The binder covered two kinds of surface on the Tranposon-transfer assisting protein from Blautia producta: a mostly helical patch with exposed hydrophobic side chains, and a loop rich in glutamate and aspartate near the C-terminus. It was an antibody Fv, numbered here sequentially along each chain. Nothing was made or tested in a laboratory, and all structures and binding effects are predictions.

Target: MIVNNVEMLNLMCIFNHSGRKVLAEDISASLPYIDDQDMAELMKQTILLLEEMSEEDFAELVFVPAEEEDEPDWEGLI

Starting binder: VH: QVQLQQSGPELVRPGVSVKISCKGSGYTFTDHSIHWVKQSHAESLEWIGVIKPRNGETNYNQKFKDKATMTVDISSSTAYLELARLTSEDSAIYYCARRRGSLRALSYWGQGTLVTVSS VL: DIVMTQTPKFLLVSAGDKVTITCKASQSVHGALTWYQQKPGQSPKLLIYYSSFRYTGVPDRFTGSGYGTDFTFTISTVQAEDLAVYFCQQDFFSPSTFGGGTKVEIK

Predicted structure:
């Protein structure tokens, strides 16, 4: 399983990602205290993803947050 | 390039209201939430709240719920902060800011709007 | 609300000194801790996000570390241009909250 959602990757980077189960438990423990509905939904979906992920797939994840570009700026390459 | 351009300084008397603007450019305005931050002095930053331009949805710091009203005008790509019934405690620099992508950090800041409440 | 206790409030240092600033959260904010620099007359500038990641364009002398409640920000060899107020911010719990700031002055 490949994580193709940058929001989920960035969310996982703020939790303890030393192991798949540890990460899922860390997110789950925090969920009851989240007031932000969008963040809570993202957390729930991330927990489901982690529960379905193999340990082999988890081991291949790179926990470096993505600084998404809002727009391409190829004109600045010169 | 992303810019947040705020309205100019305000000098007002106690008891009136003021409305600060923040015009976003260089990006799709409706794709990114606008945060508001109060700086009452050099070592005091306070988060006021956030507004989603697409639907006007807001989340306020409870401390500011009776003081501040956040709105947007999508057609002009402008966010507004209205401060009601001003007192000397409201004298501050007010910033608008937004995140870059999904990072939970404020990457882009307006230049700030100084509000001075004088008696 | 999460209280962010930032220390020290003031540092007077010489160019080339190491600067260390700490933030302590009243409860765990996991890695959702950001460091900002605000130079005189300017808006805050993002330096470090998620406790330890340097934002694009930030020099190597700025580093951050920590997880949970205890966070550290370091300038390894301070330069004259680093004269600023530094703030931490947690953005995990609503309302988002800032530390009280650290003013760094260079002799």
């Amino acid at each position: 399983m490949i994580v193709n959602n940058v929001e989920m990757l960035n969310l996982m980077c703020i939790f303890n990602h030393s192991g798949r189960k540890v990460l899922a438990e860390d997110i789950s423990a925090s969920l009851p205290y989240i007031d932000d509905q969008d963040m809570a939904e993202l957390m729930k979906q991330t927990i489901l993803l982690l529960e379905e992920m193999s340990e082999e797939d988890f081991a291949e994840l790179v926990f470096v947050p993505a600084e998404e570009e809002d727009e391409p700026d190829w004109e600045g390459l010169i | 390039q992303v810019q947040l351009q705020q309205s100019g300084p305000e000098l007002v008397r106690p008891g009136v209201s003021v409305k600060i603007s923040c015009k976003g450019s260089g990006y799709t305005f409706t794709d990114h939430s606008i945060h508001w931050v109060k700086q009452s002095h050099a070592e005091s930053l306070e988060w006021i709240g956030v507004i989603k331009p697409r639907n006007g949805e807001t989340n306020y710091n409870q401390k500011f719920k009776d003081k501040a009203t956040m709105t947007v005008d999508i057609s002009s790509s402008t966010a507004y902060l209205e401060l009601a019934r001003l007192t000397s405690e409201d004298s501050a620099i007010y910033y608008c800011a937004r995140r870059r992508g999904s990072l939970r950090a404020l990457s882009y800041w307006g230049q700030g709007t100084l509000v001075t409440v004088s008696s | 609300d999460i209280v962010m206790t930032q220390t020290p409030k003031f540092l007077l240092v010489s160019a080339g000194d190491k600067v260390t600033i700490t933030c302590k959260a009243s409860q765990s904010v996991h890695g959702a801790l950001t460091w900002y620099q605000q130079k005189p007359g300017q808006s805050p500038k993002l330096l470090i996000y998620y406790s330890s990641f340097r934002y694009t364009g930030v020099p190597d002398r700025f580093t951050g570390s920590g997880y949970g409640t205890d966070f550290t920000f370091t300038i390894s060899t301070v330069q004259a241009e680093d004269l600023a107020v530094y703030f931490c911010q947690q953005d995990f719990f609503s309302p988002s909250t800032f530390g009280g700031g650290t003013k760094v002055e260079i002799k």

At the start, the light chain lay against target I14 and F15 and reached the loop from V64 to E67. Heavy-chain R98 and R100 formed salt bridges with that loop's acidic residues. Each design was built on the current lead, initially this starting binder, and compared with it.

## Design 1: heavy-chain D31R

D31, in CDR-H1, had no steady contact with the target. Its mutation to arginine was predicted to improve binding, and this design became the current lead. R31 packed against target E71. Exchanging a negative charge for a positive one probably suited the acidic loop.

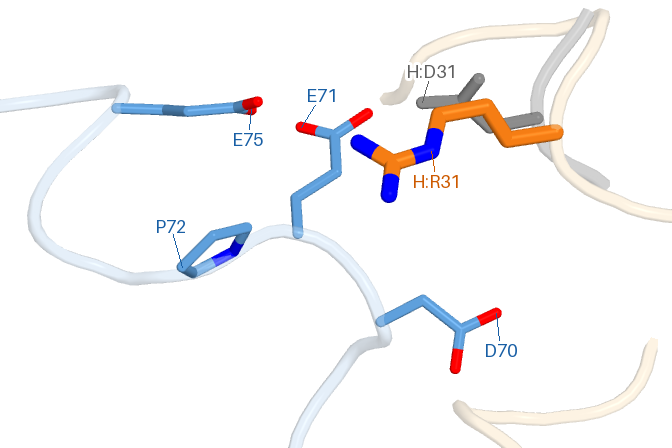
Heavy-chain D31R near target D70, E71, P72 and E75, with the old side chain gray, the new one orange and the target's residues blue. Only one of the repeated predictions is pictured each time, with dashes for its possible hydrogen bonds; the text counts only contacts that most of the models share.

## Design 2: heavy-chain T28I

T28, also in CDR-H1, hydrogen-bonded to target E71. After T28I, modelled affinity was level with that of the current lead, which was kept. Isoleucine made no steady contact, suggesting that the hydrogen bond had contributed little.

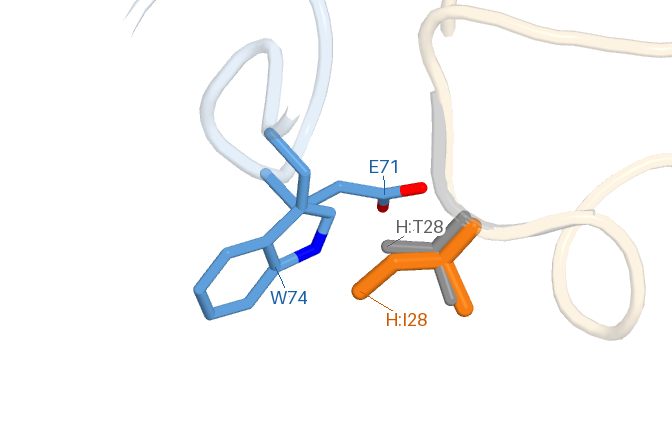
Heavy-chain T28I near target E71 and W74.

## Design 3: heavy-chain H32Y+R99S

H32 packed against target D70, while R99 in CDR-H3 had no steady partner. With both mutations, predicted binding stayed put. Y32 hydrogen-bonded to the backbone of target D70, and S99 remained unengaged. The pose shifted, and gains may have offset losses, which included the contacts of heavy-chain S102 with target E7 and N10.

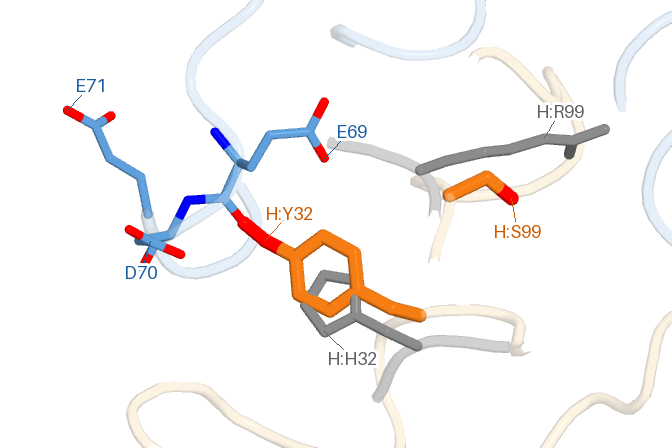
Heavy-chain H32Y+R99S with target E69, D70 and E71.

## Design 4: heavy-chain R100D+L103E

Both CDR-H3 residues packed against target E67, and R100 also hydrogen-bonded to its backbone. Together, the mutations severely impaired computed binding. D100 had no steady contact, E103 sat close to the like charge of target E67, and the pose shifted. Repulsion from the acidic loop was a likely cause, though neither mutation was tried alone.

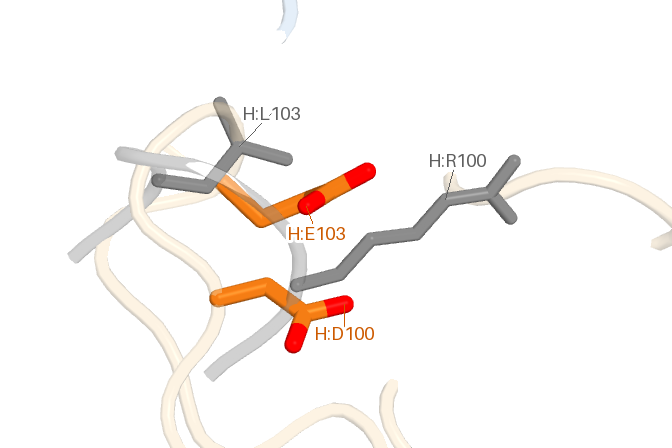
Heavy-chain R100D+L103E, with the old binder laid onto the new pose and no target residue close enough to draw.

## Design 5: light-chain A32H

A32, in CDR-L1, only grazed target I14. For the A32H variant, predicted affinity declined sharply. Histidine packed against I14, but heavy-chain R104 lost its own contact with that residue, and heavy-chain R98 lost a salt bridge to target E69. The larger ring probably crowded a space suited to a small side chain.

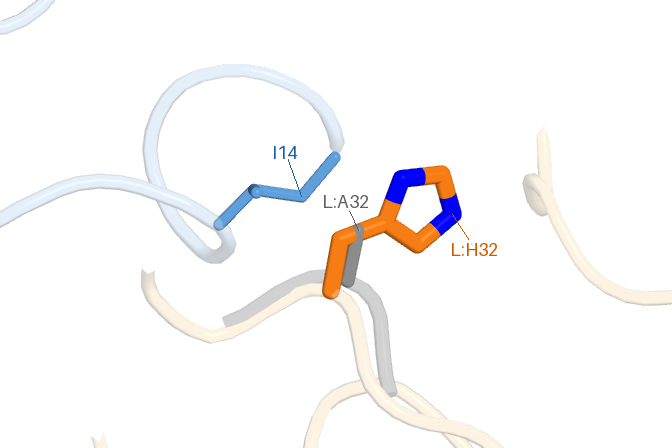
Light-chain A32H beside target I14.

## Design 6: heavy-chain L103N

L103 lay against target E67. Modelled binding after L103N was far worse than that of the current lead. Asparagine made no steady contact, and heavy-chain R100 also lost its hold on E67. Since glutamate here had also accompanied a large loss, leucine's nonpolar bulk may have helped seat CDR-H3 against the loop.

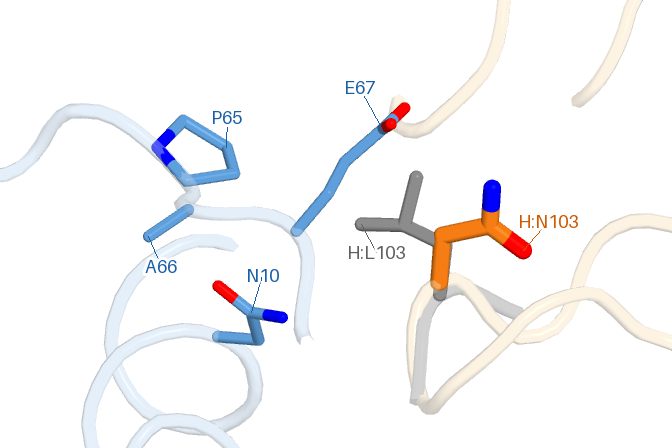
Heavy-chain L103N with target N10, P65, A66 and E67.

## Design 7: heavy-chain S102K + light-chain Y55N

S102 packed against target E7 and hydrogen-bonded to N10, while Y55 in CDR-L2 rested on target E67. The pair was predicted to bind worse than the current lead. K102 touched target V6, E7 and E68 and bonded to N10 through its backbone, but N55 had no steady contact. Either the missing ring or the longer lysine could have been responsible.

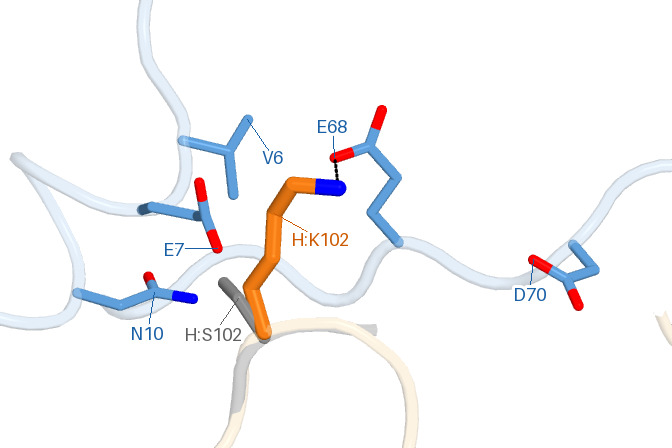
Heavy-chain S102K with target V6, E7, N10, E68 and D70.

## Design 8: heavy-chain T28S

This mutation kept the hydroxyl with which T28 bonded to target E71 but removed a methyl group. Computed affinity matched that of the current lead. Serine only brushed E71, again suggesting a dispensable bond.

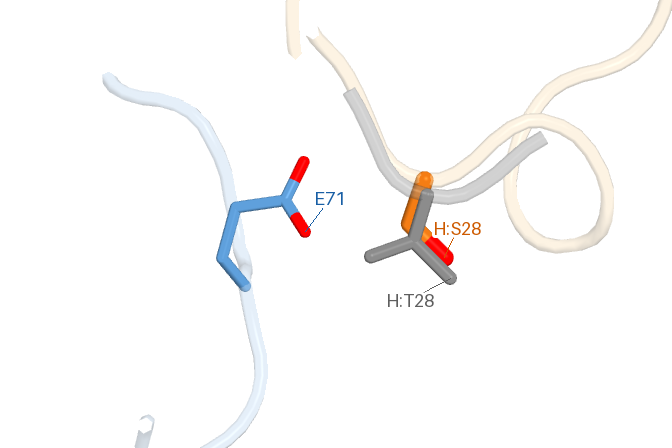
Heavy-chain T28S beside target E71.

## Design 9: heavy-chain T28G

Glycine removed the side chain that bonded to target E71 altogether. Predicted binding stayed where it was. G28 grazed target E75, while heavy-chain H32 and R100 gained contacts with target E69. Three neutral replacements implied that the interface did not depend on this threonine.

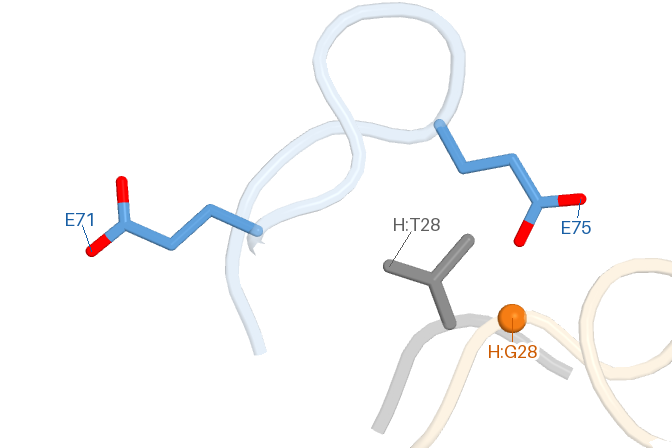
Heavy-chain T28G near target E71 and E75.

## Design 10: light-chain G31D+T56V

G31 shared a backbone-to-backbone hydrogen bond with target I14, and T56 bonded to target E67 through both backbone and side chain. Introduced together, the mutations impaired modelled binding. D31 kept the backbone bond and packed against I14, while V56 hardly reached E67. The lost hydrogen bonds and a carboxylate beside a hydrophobic residue were both plausible costs.

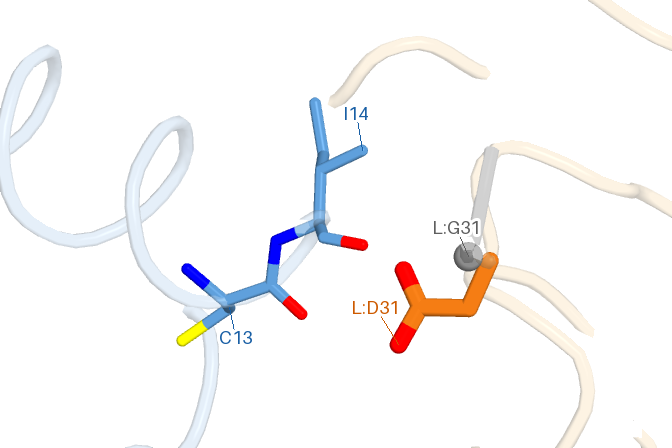
Light-chain G31D with target C13 and I14.

## Design 11: heavy-chain H32Q + light-chain Y49D

H32 touched target D70. Framework residue Y49 packed against target P65 and E67 and hydrogen-bonded to the latter. For this variant, predicted affinity held steady, although neither new residue made a steady contact. The pose shifted, and new contacts from heavy-chain S102 to target E68 and from light-chain F53 to target E67 may have compensated.

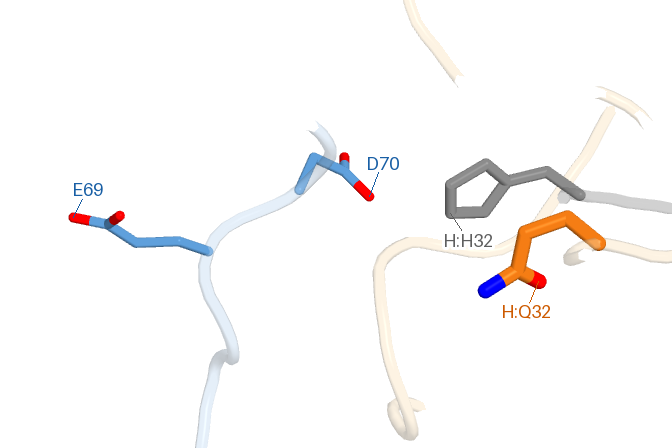
Heavy-chain H32Q near target E69 and D70.

## Design 12: light-chain P95R

P95, in CDR-L3, had no steady partner on the target. Computed binding after P95R was better, and the design became the current lead, carrying heavy-chain D31R with it. R95 had no steady partner either, so contacts did not explain the gain. Long-range attraction to the acidic target or altered loop flexibility may have contributed.

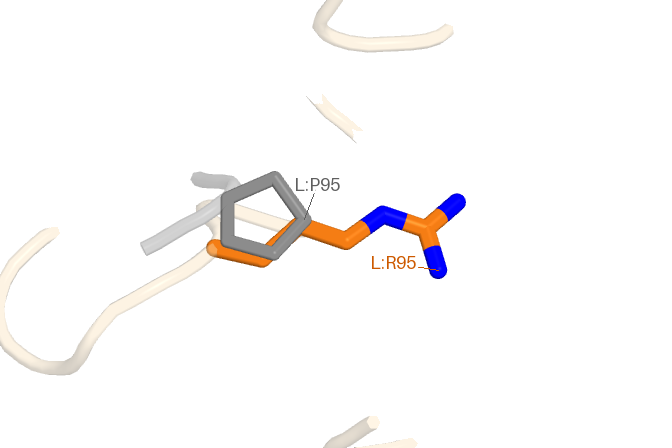
Light-chain P95R, with no target residue close enough to draw.

## Design 13: heavy-chain T28R + light-chain Y50V

In the current lead, T28 no longer made a steady contact, while Y50 in CDR-L2 packed against target N10, C13, I14 and P65. The pair was predicted to bind better and was carried forward. R28 packed against target E71, and V50 kept all of tyrosine's partners except N10. Heavy-chain R100 gained a salt bridge to target E67, and heavy-chain R98 switched from target E69 to D70. Added positive charge and compact hydrophobic packing were both plausible benefits, but their effects could not be separated.

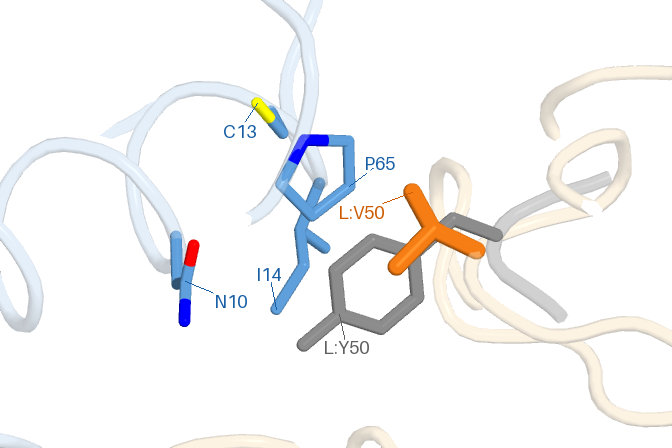
Light-chain Y50V with target N10, C13, I14 and P65.

## Design 14: heavy-chain Y27L

Y27, in CDR-H1, lightly touched target D70 and E71. After Y27L, modelled affinity equalled that of the current lead. Leucine made no steady contact, so the ring's marginal contacts had probably mattered little.

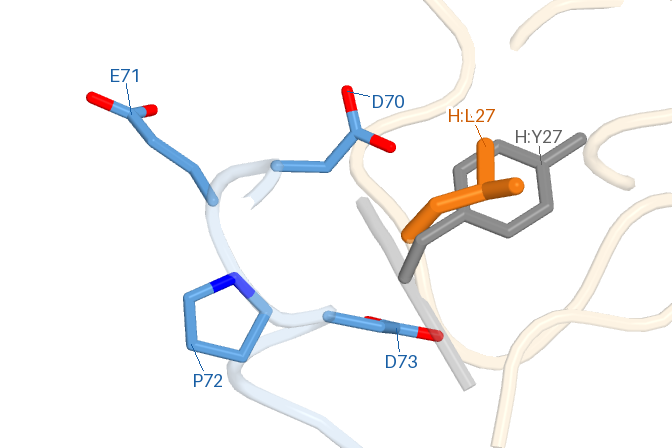
Heavy-chain Y27L near target D70, E71, P72 and D73.

## Design 15: light-chain G31E

G31, whose backbone bonded to that of target I14, was now mutated alone. Predicted binding went down. Glutamate kept the bond and packed against I14, while heavy-chain R100 lost its bonds to target E67 and E68. As with aspartate, an acidic side chain seemed poorly suited to this hydrophobic spot, although losing glycine's flexibility could also have mattered.

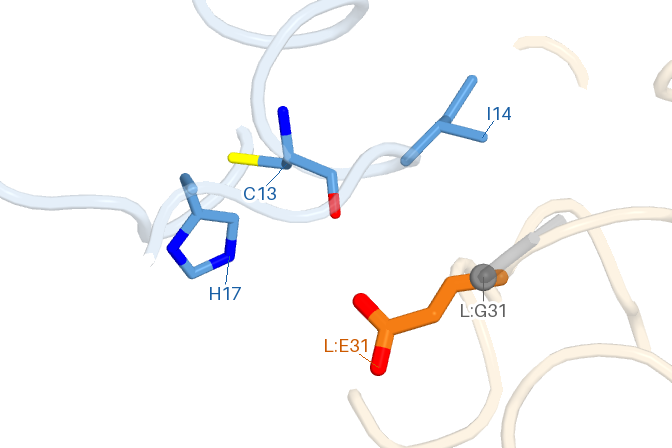
Light-chain G31E with target C13, I14 and H17.

## Design 16: light-chain H30N

H30, in CDR-L1, packed against target F15 and hydrogen-bonded to D26 and S30. The mutation impaired computed binding. Asparagine kept all three partners and added target I14, although light-chain V50 lost touch with target P65. These contacts did not readily explain the decline, but histidine's ring may have fitted F15 better.

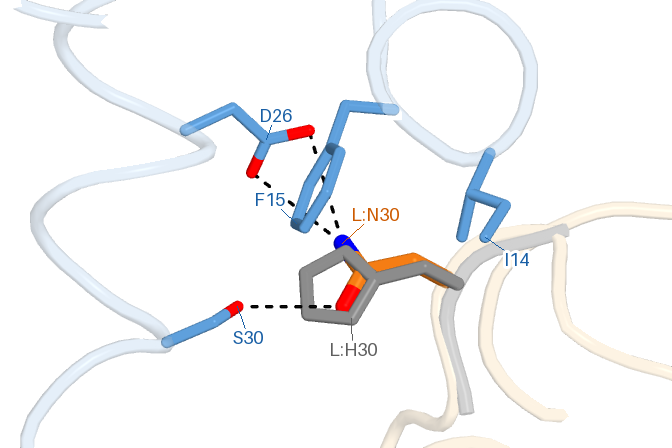
Light-chain H30N with target I14, F15, D26 and S30.

## Design 17: heavy-chain R28L + light-chain Y55D

R28 packed against target E71, and Y55 against target E67. For this variant, predicted affinity declined. L28 touched target L77 instead, and D55 made no steady contact. The pair removed a positive charge and added a negative one, which probably weakened attraction to the acidic loop. It was also the second weaker design lacking Y55, though that change was never isolated.

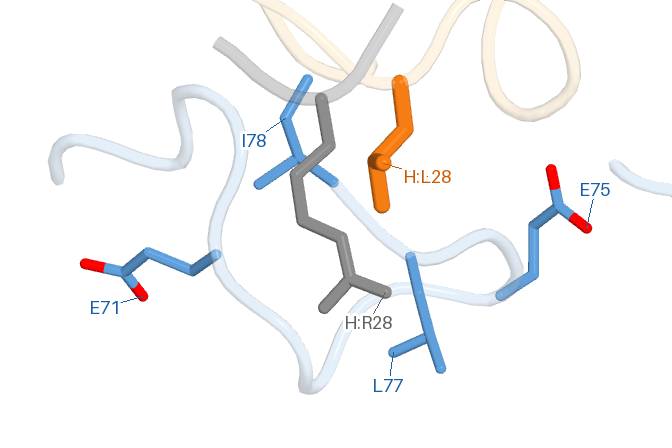
Heavy-chain R28L with target E71, E75, L77 and I78.

## What the predictions favored

Design 13 was the best overall, combining heavy-chain T28R+D31R with light-chain Y50V+P95R. It was predicted to bind far better than the starting binder, and its interface was modelled with confidence.

Final binder: VH: QVQLQQSGPELVRPGVSVKISCKGSGYRFTRHSIHWVKQSHAESLEWIGVIKPRNGETNYNQKFKDKATMTVDISSSTAYLELARLTSEDSAIYYCARRRGSLRALSYWGQGTLVTVSS VL: DIVMTQTPKFLLVSAGDKVTITCKASQSVHGALTWYQQKPGQSPKLLIYVSSFRYTGVPDRFTGSGYGTDFTFTISTVQAEDLAVYFCQQDFFSRSTFGGGTKVEIK

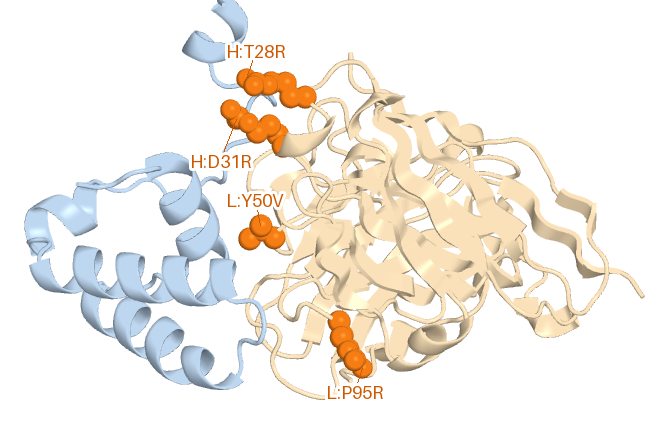
The final complex, with the target pale blue, the binder pale orange and side chains that differ from the start as orange spheres.

Along the target's acidic loop, the predictions favored arginine: heavy-chain R98 and R100 for salt bridges, with R28 and R31 nearby. Every improvement introduced an arginine, although the S102K pair showed that added positive charge was no guarantee. Around target E67, they favored nonpolar heavy-chain L103 and, less certainly, light-chain Y55 for packing and T56 for hydrogen bonds.

Around target I14 and F15, they favored histidine at light-chain position 30, glycine at 31 and a small residue at 32, while valine sufficed at 50. Light-chain F53, Y67 and F92 supplied aromatic packing, and heavy-chain K52 paired with target D38, but these were never varied. The changes to avoid were acidic residues in CDR-H3 or at light-chain position 31, a polar replacement for heavy-chain L103, and extra bulk at light-chain position 32.